Edits to a minibinder against a Bradyrhizobium TetR/AcrR regulator

A tryptophan stood out among the aromatic and aliphatic side chains lining the binding site on the target, a TetR/AcrR family helix-turn-helix transcriptional regulator from Bradyrhizobium. The starting design, a 63-residue minibinder, set a phenylalanine from its third helix against this hydrophobic pocket. All structures and binding effects were computed, and none was measured.

Target sequence: MGRHARFDREELLLAAAGEAAMGRSVTIQSLAAASGATVGSIYHRFESREEILGEAWLLAVRSFQSDFVPAVDAAATARQGLEAALTVPRWSRKNLALASLLALRRREDFLDERTPARLRREAAGINKFAMKVVGTFAARSRRSDLQCQTALIGMPYGAVRLFLPKQSPPAEIDDMIAAAYCAVMKAES

Starting binder sequence: MREFAKELLKKDLGVKTDEEAEEIIELIMKKSKSKNMIGVVYQIPAAKFMGISPEELKEYLRS

Co-folded model of the target and the binder:
């Protein structure tokens, strides 16, 4: 049995994210063309276009959290949170399609009332733990929520988005992200 | 700047009405203990990149 005949769900979701990130329509037919999977094999894995879109968005959210949350949780001081801020460009380089999806597309284009109920339930609480971890870090490091949101995510995202979707964020921006982190957090470099 | 923040909340976070956007702005200011609208505007990109829904954001801000 060839691998092309049995794409797993994640491979198809990554292909869908890539098409959407480039501004192309995601249909069962366009996904088949982009991935090399047959229309029938896509329907074997997914019930609808709405399922594909919802799962692609949630995959992007979970994938980023899997790198970001442990790094924040491990940071005992404001300075140590720098490693979490750097997950933004590092994760984006490893996951260009998913990062471009989060950075450039709107959540409501992927998750709406037509999205299957199980995915809408998953979406409703998907960020609760990550937000709690960031809030706890703010308290532990004695910094404001605004400082942490800006330094950990907002400014790193601003730097990364300049290159998406067509360019991998170059490693050279990481020093600038680190400098901005230290300035916003008022942490010794 | 308040009108700009409302536009960002609708565009980037999918907030549907001006009333909901105003509610979120007030919750941010209350939690931060600040009336600085520049600080409010800077939080929106972070929520955008994380894929946070308006409902998740309000729940966090009220906690």
């Amino acid at each position: 049995m060839g691998r092309h005949a049995r794409f797993d769900r994640e491979e198809l979701l990554l292909a869908a994210a890539g098409e959407a990130a480039m501004g192309r329509s995601v249909t069962i037919q366009s996904l088949a063309a982009a991935s090399g999977a047959t229309v029938g094999s896509i329907y074997h894995r997914f019930e609808s276009r709405e399922e594909i879109l919802g799962e692609a968005w949630l995959l992007a959210v979970r994938s980023f959290q899997s790198d970001f949350v442990p790094a924040v949780d491990a940071a005992a001081t404001a300075r140590q949170g720098l490693e979490a801020a750097l997950t933004v460009p590092r994760w984006s380089r490893k996951n260009l399609a998913l990062a471009s999806l989060l950075a450039l597309r709107r959540r409501e284009d992927f998750l709406d009332e037509r999205t299957p109920a199980r995915l809408r339930r998953e979406a409703a609480g998907i960020n609760k733990f990550a937000m709690k971890v960031v809030g706890t870090f703010a308290a532990r490091s004695r910094r404001s929520d605004l400082q942490c949101q800006t330094a950990l995510i907002g400014m790193p995202y601003g730097a990364v988005r300049l290159f998406l979707p067509k360019q991998s964020p170059p490693a050279e921006i990481d020093d600038m992200i680190a400098a901005a982190y230290c300035a916003v957090m008022k942490a010794e470099s | 700047m308040r009108e700009f923040a409302k536009e960002l909340l609708k565009k980037d976070l999918g907030v549907k009405t001006d009333e909901e956007a105003e509610e979120i702005i007030e919750l941010i200011m209350k939690k931060s203990k600040s009336k600085n609208m520049i600080g409010v505007v800077y939080q929106i990109p972070a929520a955008k990149f994380m894929g946070i829904s308006p409902e998740e954001l309000k729940e966090y801000l009220r906690s």

Each mutant was made from, and compared with, the best design so far, called the baseline. All edits were to the binder.

1. Glutamate in place of Lys31, with asparagine in place of Glu56, was a large predicted loss for binding. Lys31 had only grazed target Asp145, whereas Glu56 had hydrogen-bonded to target Asn127 and to the backbone of Ile126 and Asn127. The mutant could not be placed reliably, but a shorter, neutral side chain may have served that backbone poorly.

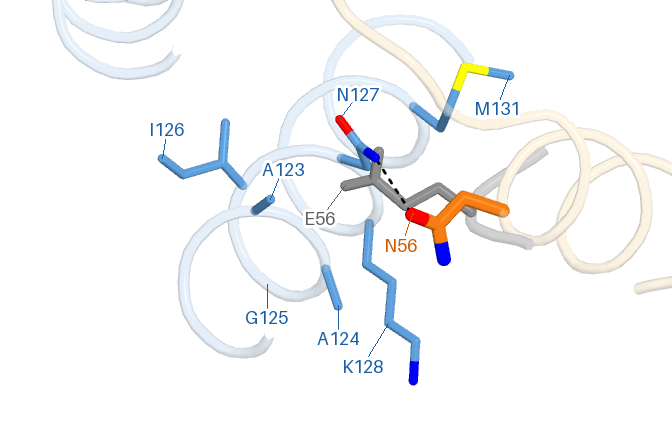
Asparagine in place of Glu56 near target Ile126, Asn127 and Lys128, with the old side chain gray, the new one orange and target residues blue. Throughout, dashed lines are the polar contacts of just the one model drawn; the text follows the consensus of the predictions, so the two can differ.

2. For arginine in place of Lys11, phenylalanine in place of Leu13, glutamate in place of Lys31 and glutamine in place of Ile52, the prediction was reduced binding. Glu31 brought a like charge close to target Asp145. Gln52 still lay against target Asn127 and Met131, but Gly51 and Glu56 lost their backbone hydrogen bonds in that region. New bonds to target Ala103 and Arg107 apparently did not compensate.

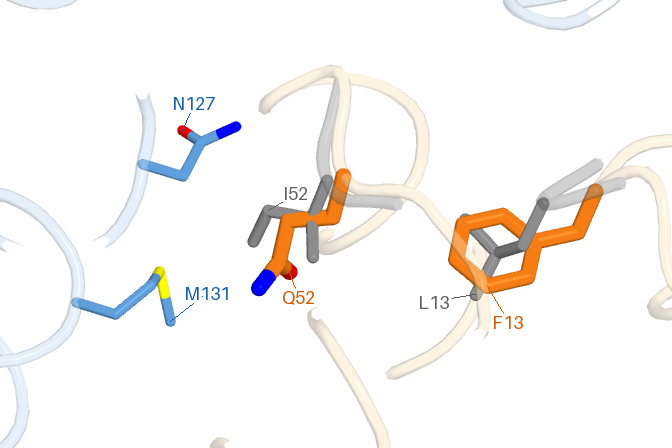
Glutamine in place of Ile52 and phenylalanine in place of Leu13, with target Asn127 and Met131.

3. Histidine in place of Gly39, serine in place of Gln43, valine in place of Ala46 and asparagine in place of Phe49 produced a steep computed regression from the baseline. No dependable pose emerged. Phe49 had contacted target Phe64, Val88, Trp91, Leu102, Ala103, Ile153 and Tyr157, surroundings that would probably suit a small polar amide badly, although the other edits may have contributed.

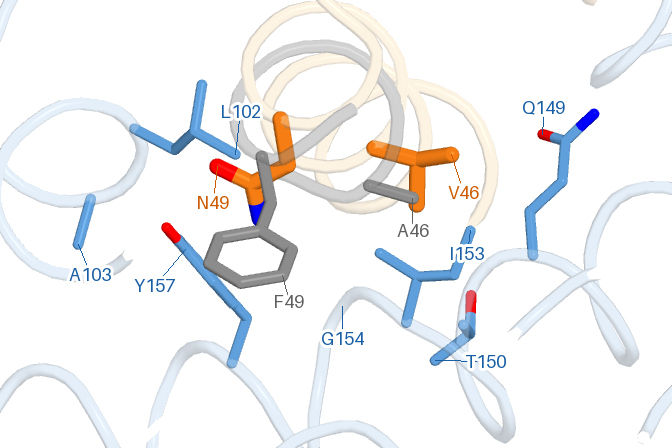
Asparagine in place of Phe49 and valine in place of Ala46, with target Leu102, Gln149, Ile153 and Tyr157.

4. When methionine was put in place of Phe49 and leucine in place of Glu56, contact with the target was expected to weaken sharply. The binder's position was uncertain. Methionine was hydrophobic but lacked the flat ring that had met the target's aromatics, and leucine's side chain could not hydrogen-bond to target Asn127.

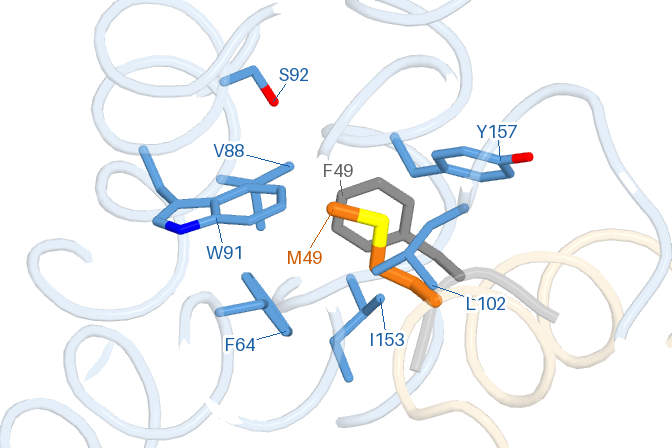
Methionine in place of Phe49 among target Phe64, Val88, Trp91 and Tyr157.

5. Predicted binding with asparagine in place of Ser32, methionine in place of Lys48, methionine in place of Phe49 and isoleucine in place of Glu56 was severely impaired. Again the model settled on no pose. Besides altering the ring and carboxylate, this mutant removed the Lys48 amine, which had bonded to the backbone of target Leu102 and Arg105. The costs could not be separated.

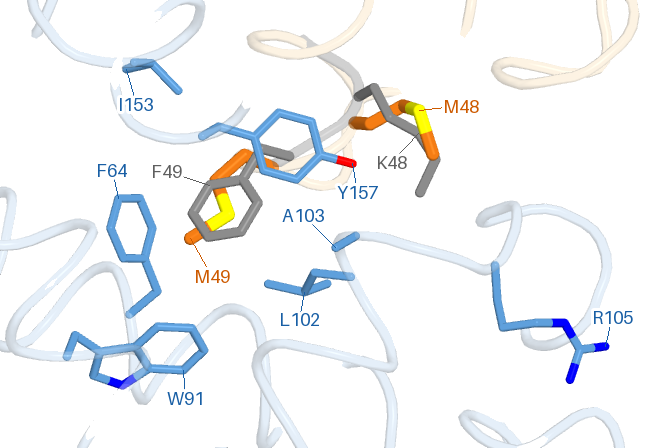
Methionine in place of both Phe49 and Lys48, with target Trp91, Leu102, Arg105 and Tyr157.

6. In the computational screen, arginine in place of Lys10 and tryptophan in place of Leu13 were predicted to weaken binding greatly. The complex could not be modelled with confidence. Both original residues, on the first helix, had merely brushed target Glu108, so their contacts did not explain the result.

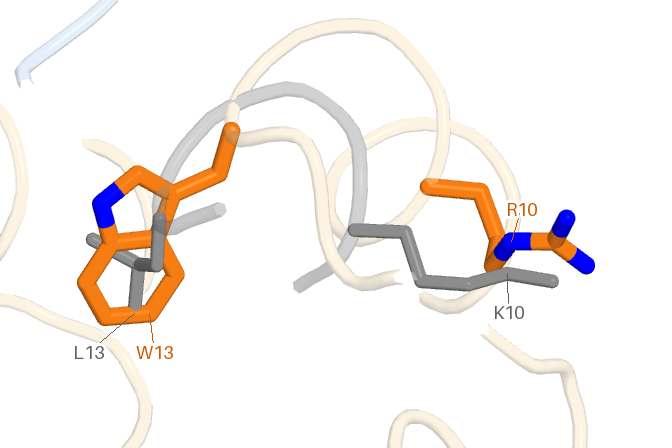
Tryptophan in place of Leu13 and arginine in place of Lys10, with no target residue near enough to draw.

7. Histidine in place of Ser32, leucine in place of Phe49, threonine in place of Ser53 and arginine in place of Tyr60 amounted to a heavy predicted loss. No trustworthy arrangement was found. Leucine may have underfilled the pocket, but Tyr60 had also rested on target Met131 and hydrogen-bonded to Asp145, and both serines had touched the target.

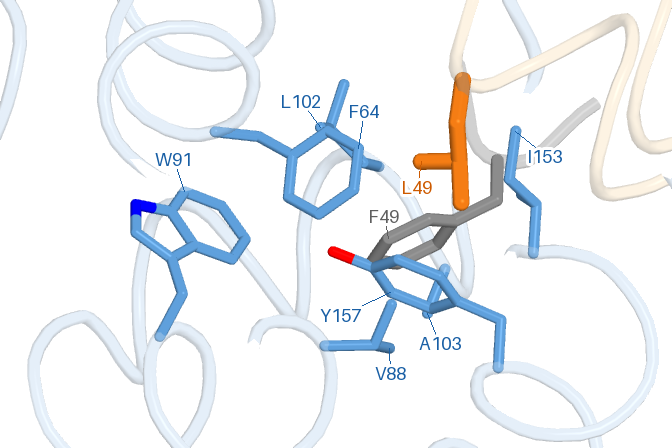
Leucine in place of Phe49 among target Phe64, Trp91, Leu102 and Tyr157.

8. The computed verdict on arginine in place of Ala46 and alanine in place of Gly51 was much reduced binding. The pose was unresolved. Ala46 had sat against target Gln149 and Ile153, where a long, charged side chain might not fit. Gly51, whose backbone bonded to target Asn127, may have allowed a loop shape that other residues adopt less easily.

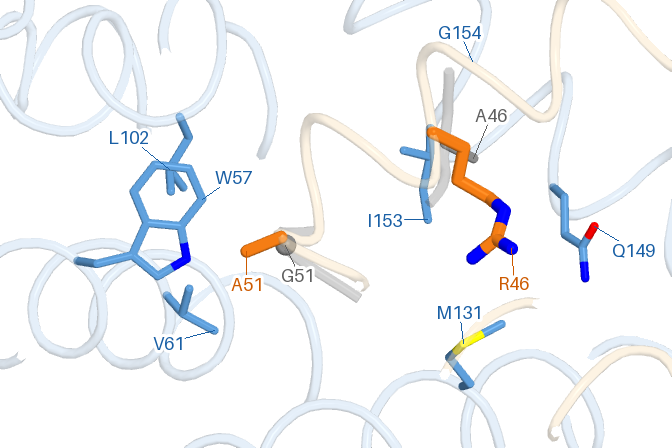
Alanine in place of Gly51 and arginine in place of Ala46, with target Trp57, Leu102, Gln149 and Ile153.

9. With aspartate in place of Gln43 and histidine in place of Ile52, modelled binding fell far below the baseline. The mutant had no credible placement. Gln43 had lain against target Leu146 and Gln149, so aspartate might have been repelled by nearby Asp145, while histidine offered a more polar partner to target Met131.

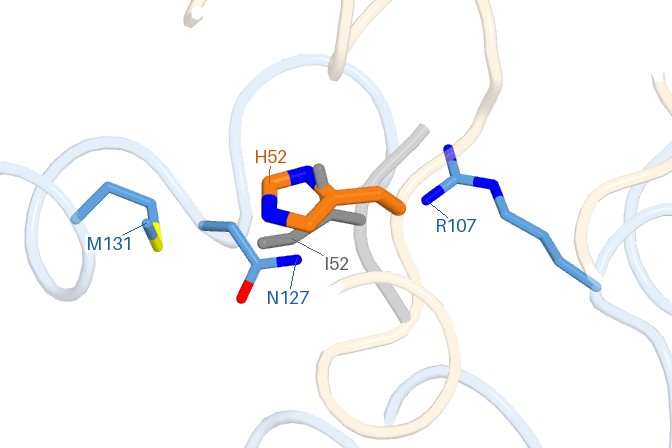
Histidine in place of Ile52 near target Arg107, Asn127 and Met131.

10. With isoleucine in place of Val40 and tyrosine in place of Gln43, contact with the target was expected to strengthen. Ile40 reached target Leu146, which valine had not steadily touched. Tyr43 kept contact with target Leu146 and Gln149 and added hydrogen bonds to Asp145 and the Leu146 backbone. A ring bearing a hydroxyl plausibly suited this partly polar patch, though neither edit was tested alone. Both were carried into the new baseline.

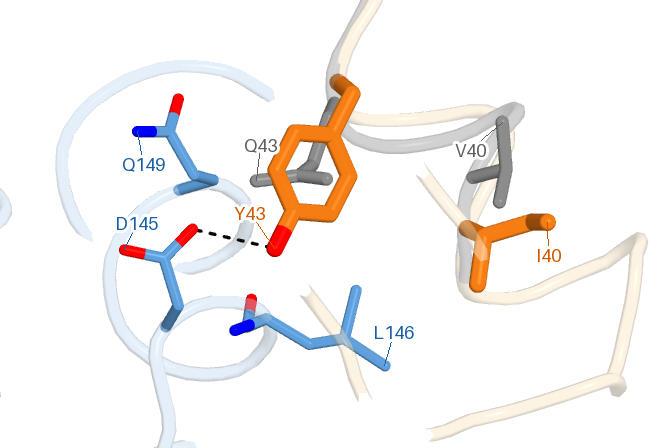
Tyrosine in place of Gln43 and isoleucine in place of Val40, with target Asp145, Leu146 and Gln149.

11. Computed binding under arginine in place of Lys16 and isoleucine in place of Phe49 was badly impaired. Arg16 did not maintain the lysine's salt bridge to target Glu108. Ile49 still met target Phe64, Leu102 and Tyr157 but lost Val88, Trp91, Ala103 and Ile153, suggesting that the shorter, branched side chain left the pocket partly empty.

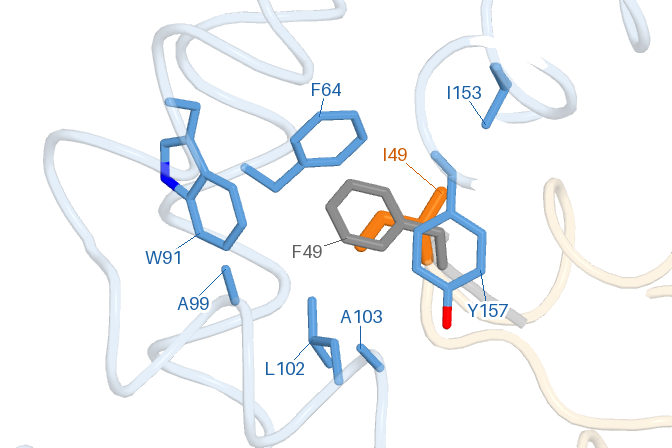
Isoleucine in place of Phe49 among target Phe64, Trp91, Leu102 and Tyr157.

12. Valine in place of Ile40, methionine in place of Ala46, threonine in place of Gly51 and tyrosine in place of Ile52 were predicted to weaken binding markedly. Met46 gained target Met131 and Gln149, and Thr51 reached Trp57, Val61 and Leu102. However, the backbone bond at position 51 moved from target Asn127 to Arg107, Val40 lost target Leu146, and Ser53 lost Arg107. The added bulk may have displaced the loop.

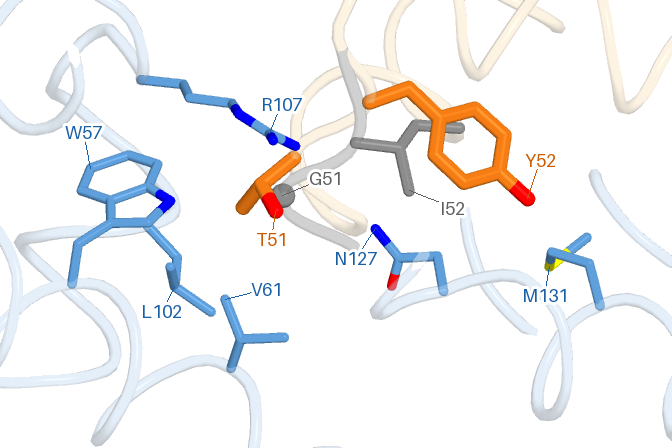
Threonine in place of Gly51 and tyrosine in place of Ile52, with target Trp57, Val61, Arg107 and Asn127.

13. Leucine in place of Lys10, asparagine in place of Lys11, methionine in place of Phe49 and tryptophan in place of Gly51 were a major predicted loss. Trp51 spread across target Trp57, Val61, Leu102 and their neighbours while keeping the backbone bond to Asn127. Yet Met49 lost target Val88, Leu102 and Ala103, and Lys48 lost its bond to Leu102. Extensive new contact apparently did not make up for poorer packing in the pocket.

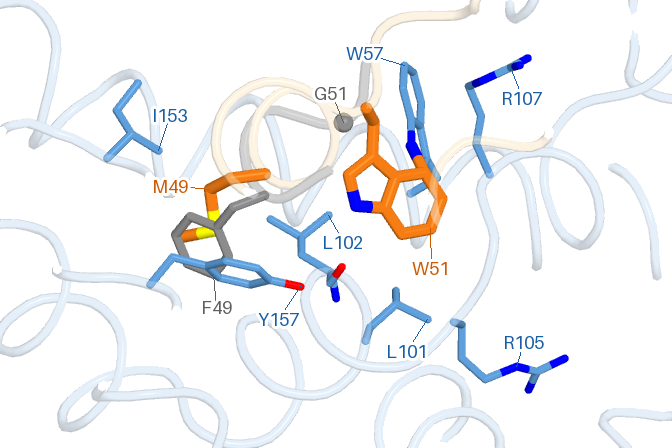
Methionine in place of Phe49 and tryptophan in place of Gly51, with target Trp57, Leu102, Arg107 and Tyr157.

14. For glutamate in place of both Asp12 and Met29, asparagine in place of Pro45 and valine in place of Ile52, the prediction was enhanced binding. Neither glutamate touched the target steadily. Asn45 added target Gly154 to the existing Tyr157 contact, and Val52 retained Asn127 and Met131. The hydrogen bond to the target Leu146 backbone passed from Tyr43 to Ser32. Removing proline may have let the third helix settle, but the contacts changed too little to explain the gain firmly. All these edits entered the baseline.

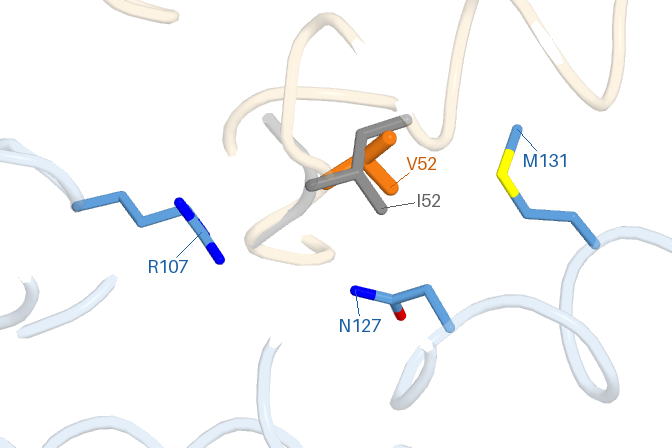
Valine in place of Ile52 near target Arg107, Asn127 and Met131.

15. Tyrosine in place of Phe49, with isoleucine in place of Leu57, was a computed regression from the baseline. Position 57 lost only a glancing contact with target Met131. Tyr49 left target Phe64, Val88, Trp91 and Leu102 and turned toward Gly154 and Arg161, probably because its hydroxyl was ill suited to the hydrophobic interior.

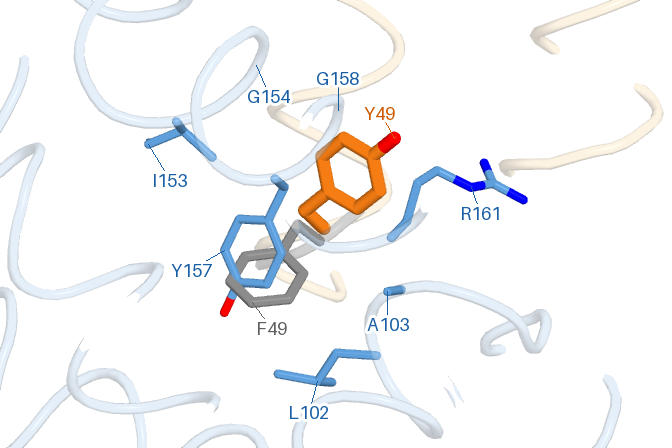
Tyrosine in place of Phe49 with target Ile153, Gly154, Tyr157 and Arg161.

The best design overall was mutant 14, which carried Glu12, Glu29, Ile40, Tyr43, Asn45 and Val52. Its predicted binding was far better than that of the start, and its interface was modelled confidently.

Final binder sequence: MREFAKELLKKELGVKTDEEAEEIIELIEKKSKSKNMIGIVYYINAAKFMGVSPEELKEYLRS

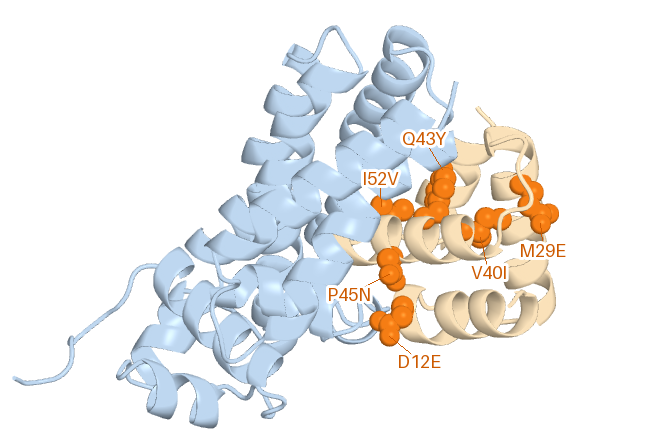
The final complex, with the target pale blue, the binder pale orange and side chains that differ from the start as orange spheres.

The predictions favored, above all, phenylalanine at binder position 49, in the pocket formed by target Phe64, Val88, Trp91, Leu102, Ile153 and Tyr157. Every mutant replacing it fared worse, although each carried other edits. Around it they favored Lys48 and Glu56 for hydrogen bonds to the target backbone, small residues at 46 and 51, and a compact aliphatic side chain at 52. Tyrosines at 43 and 60 suited target Asp145 and the nonpolar surface nearby, asparagine was accommodated at 45, and Lys16 and Glu59 formed salt bridges to target Glu108 and Lys128. The changes that the predictions discouraged were polar or non-aromatic residues at 49, loss of the carboxylate at 56, added bulk at 46 and 51, and negative charge beside target Asp145.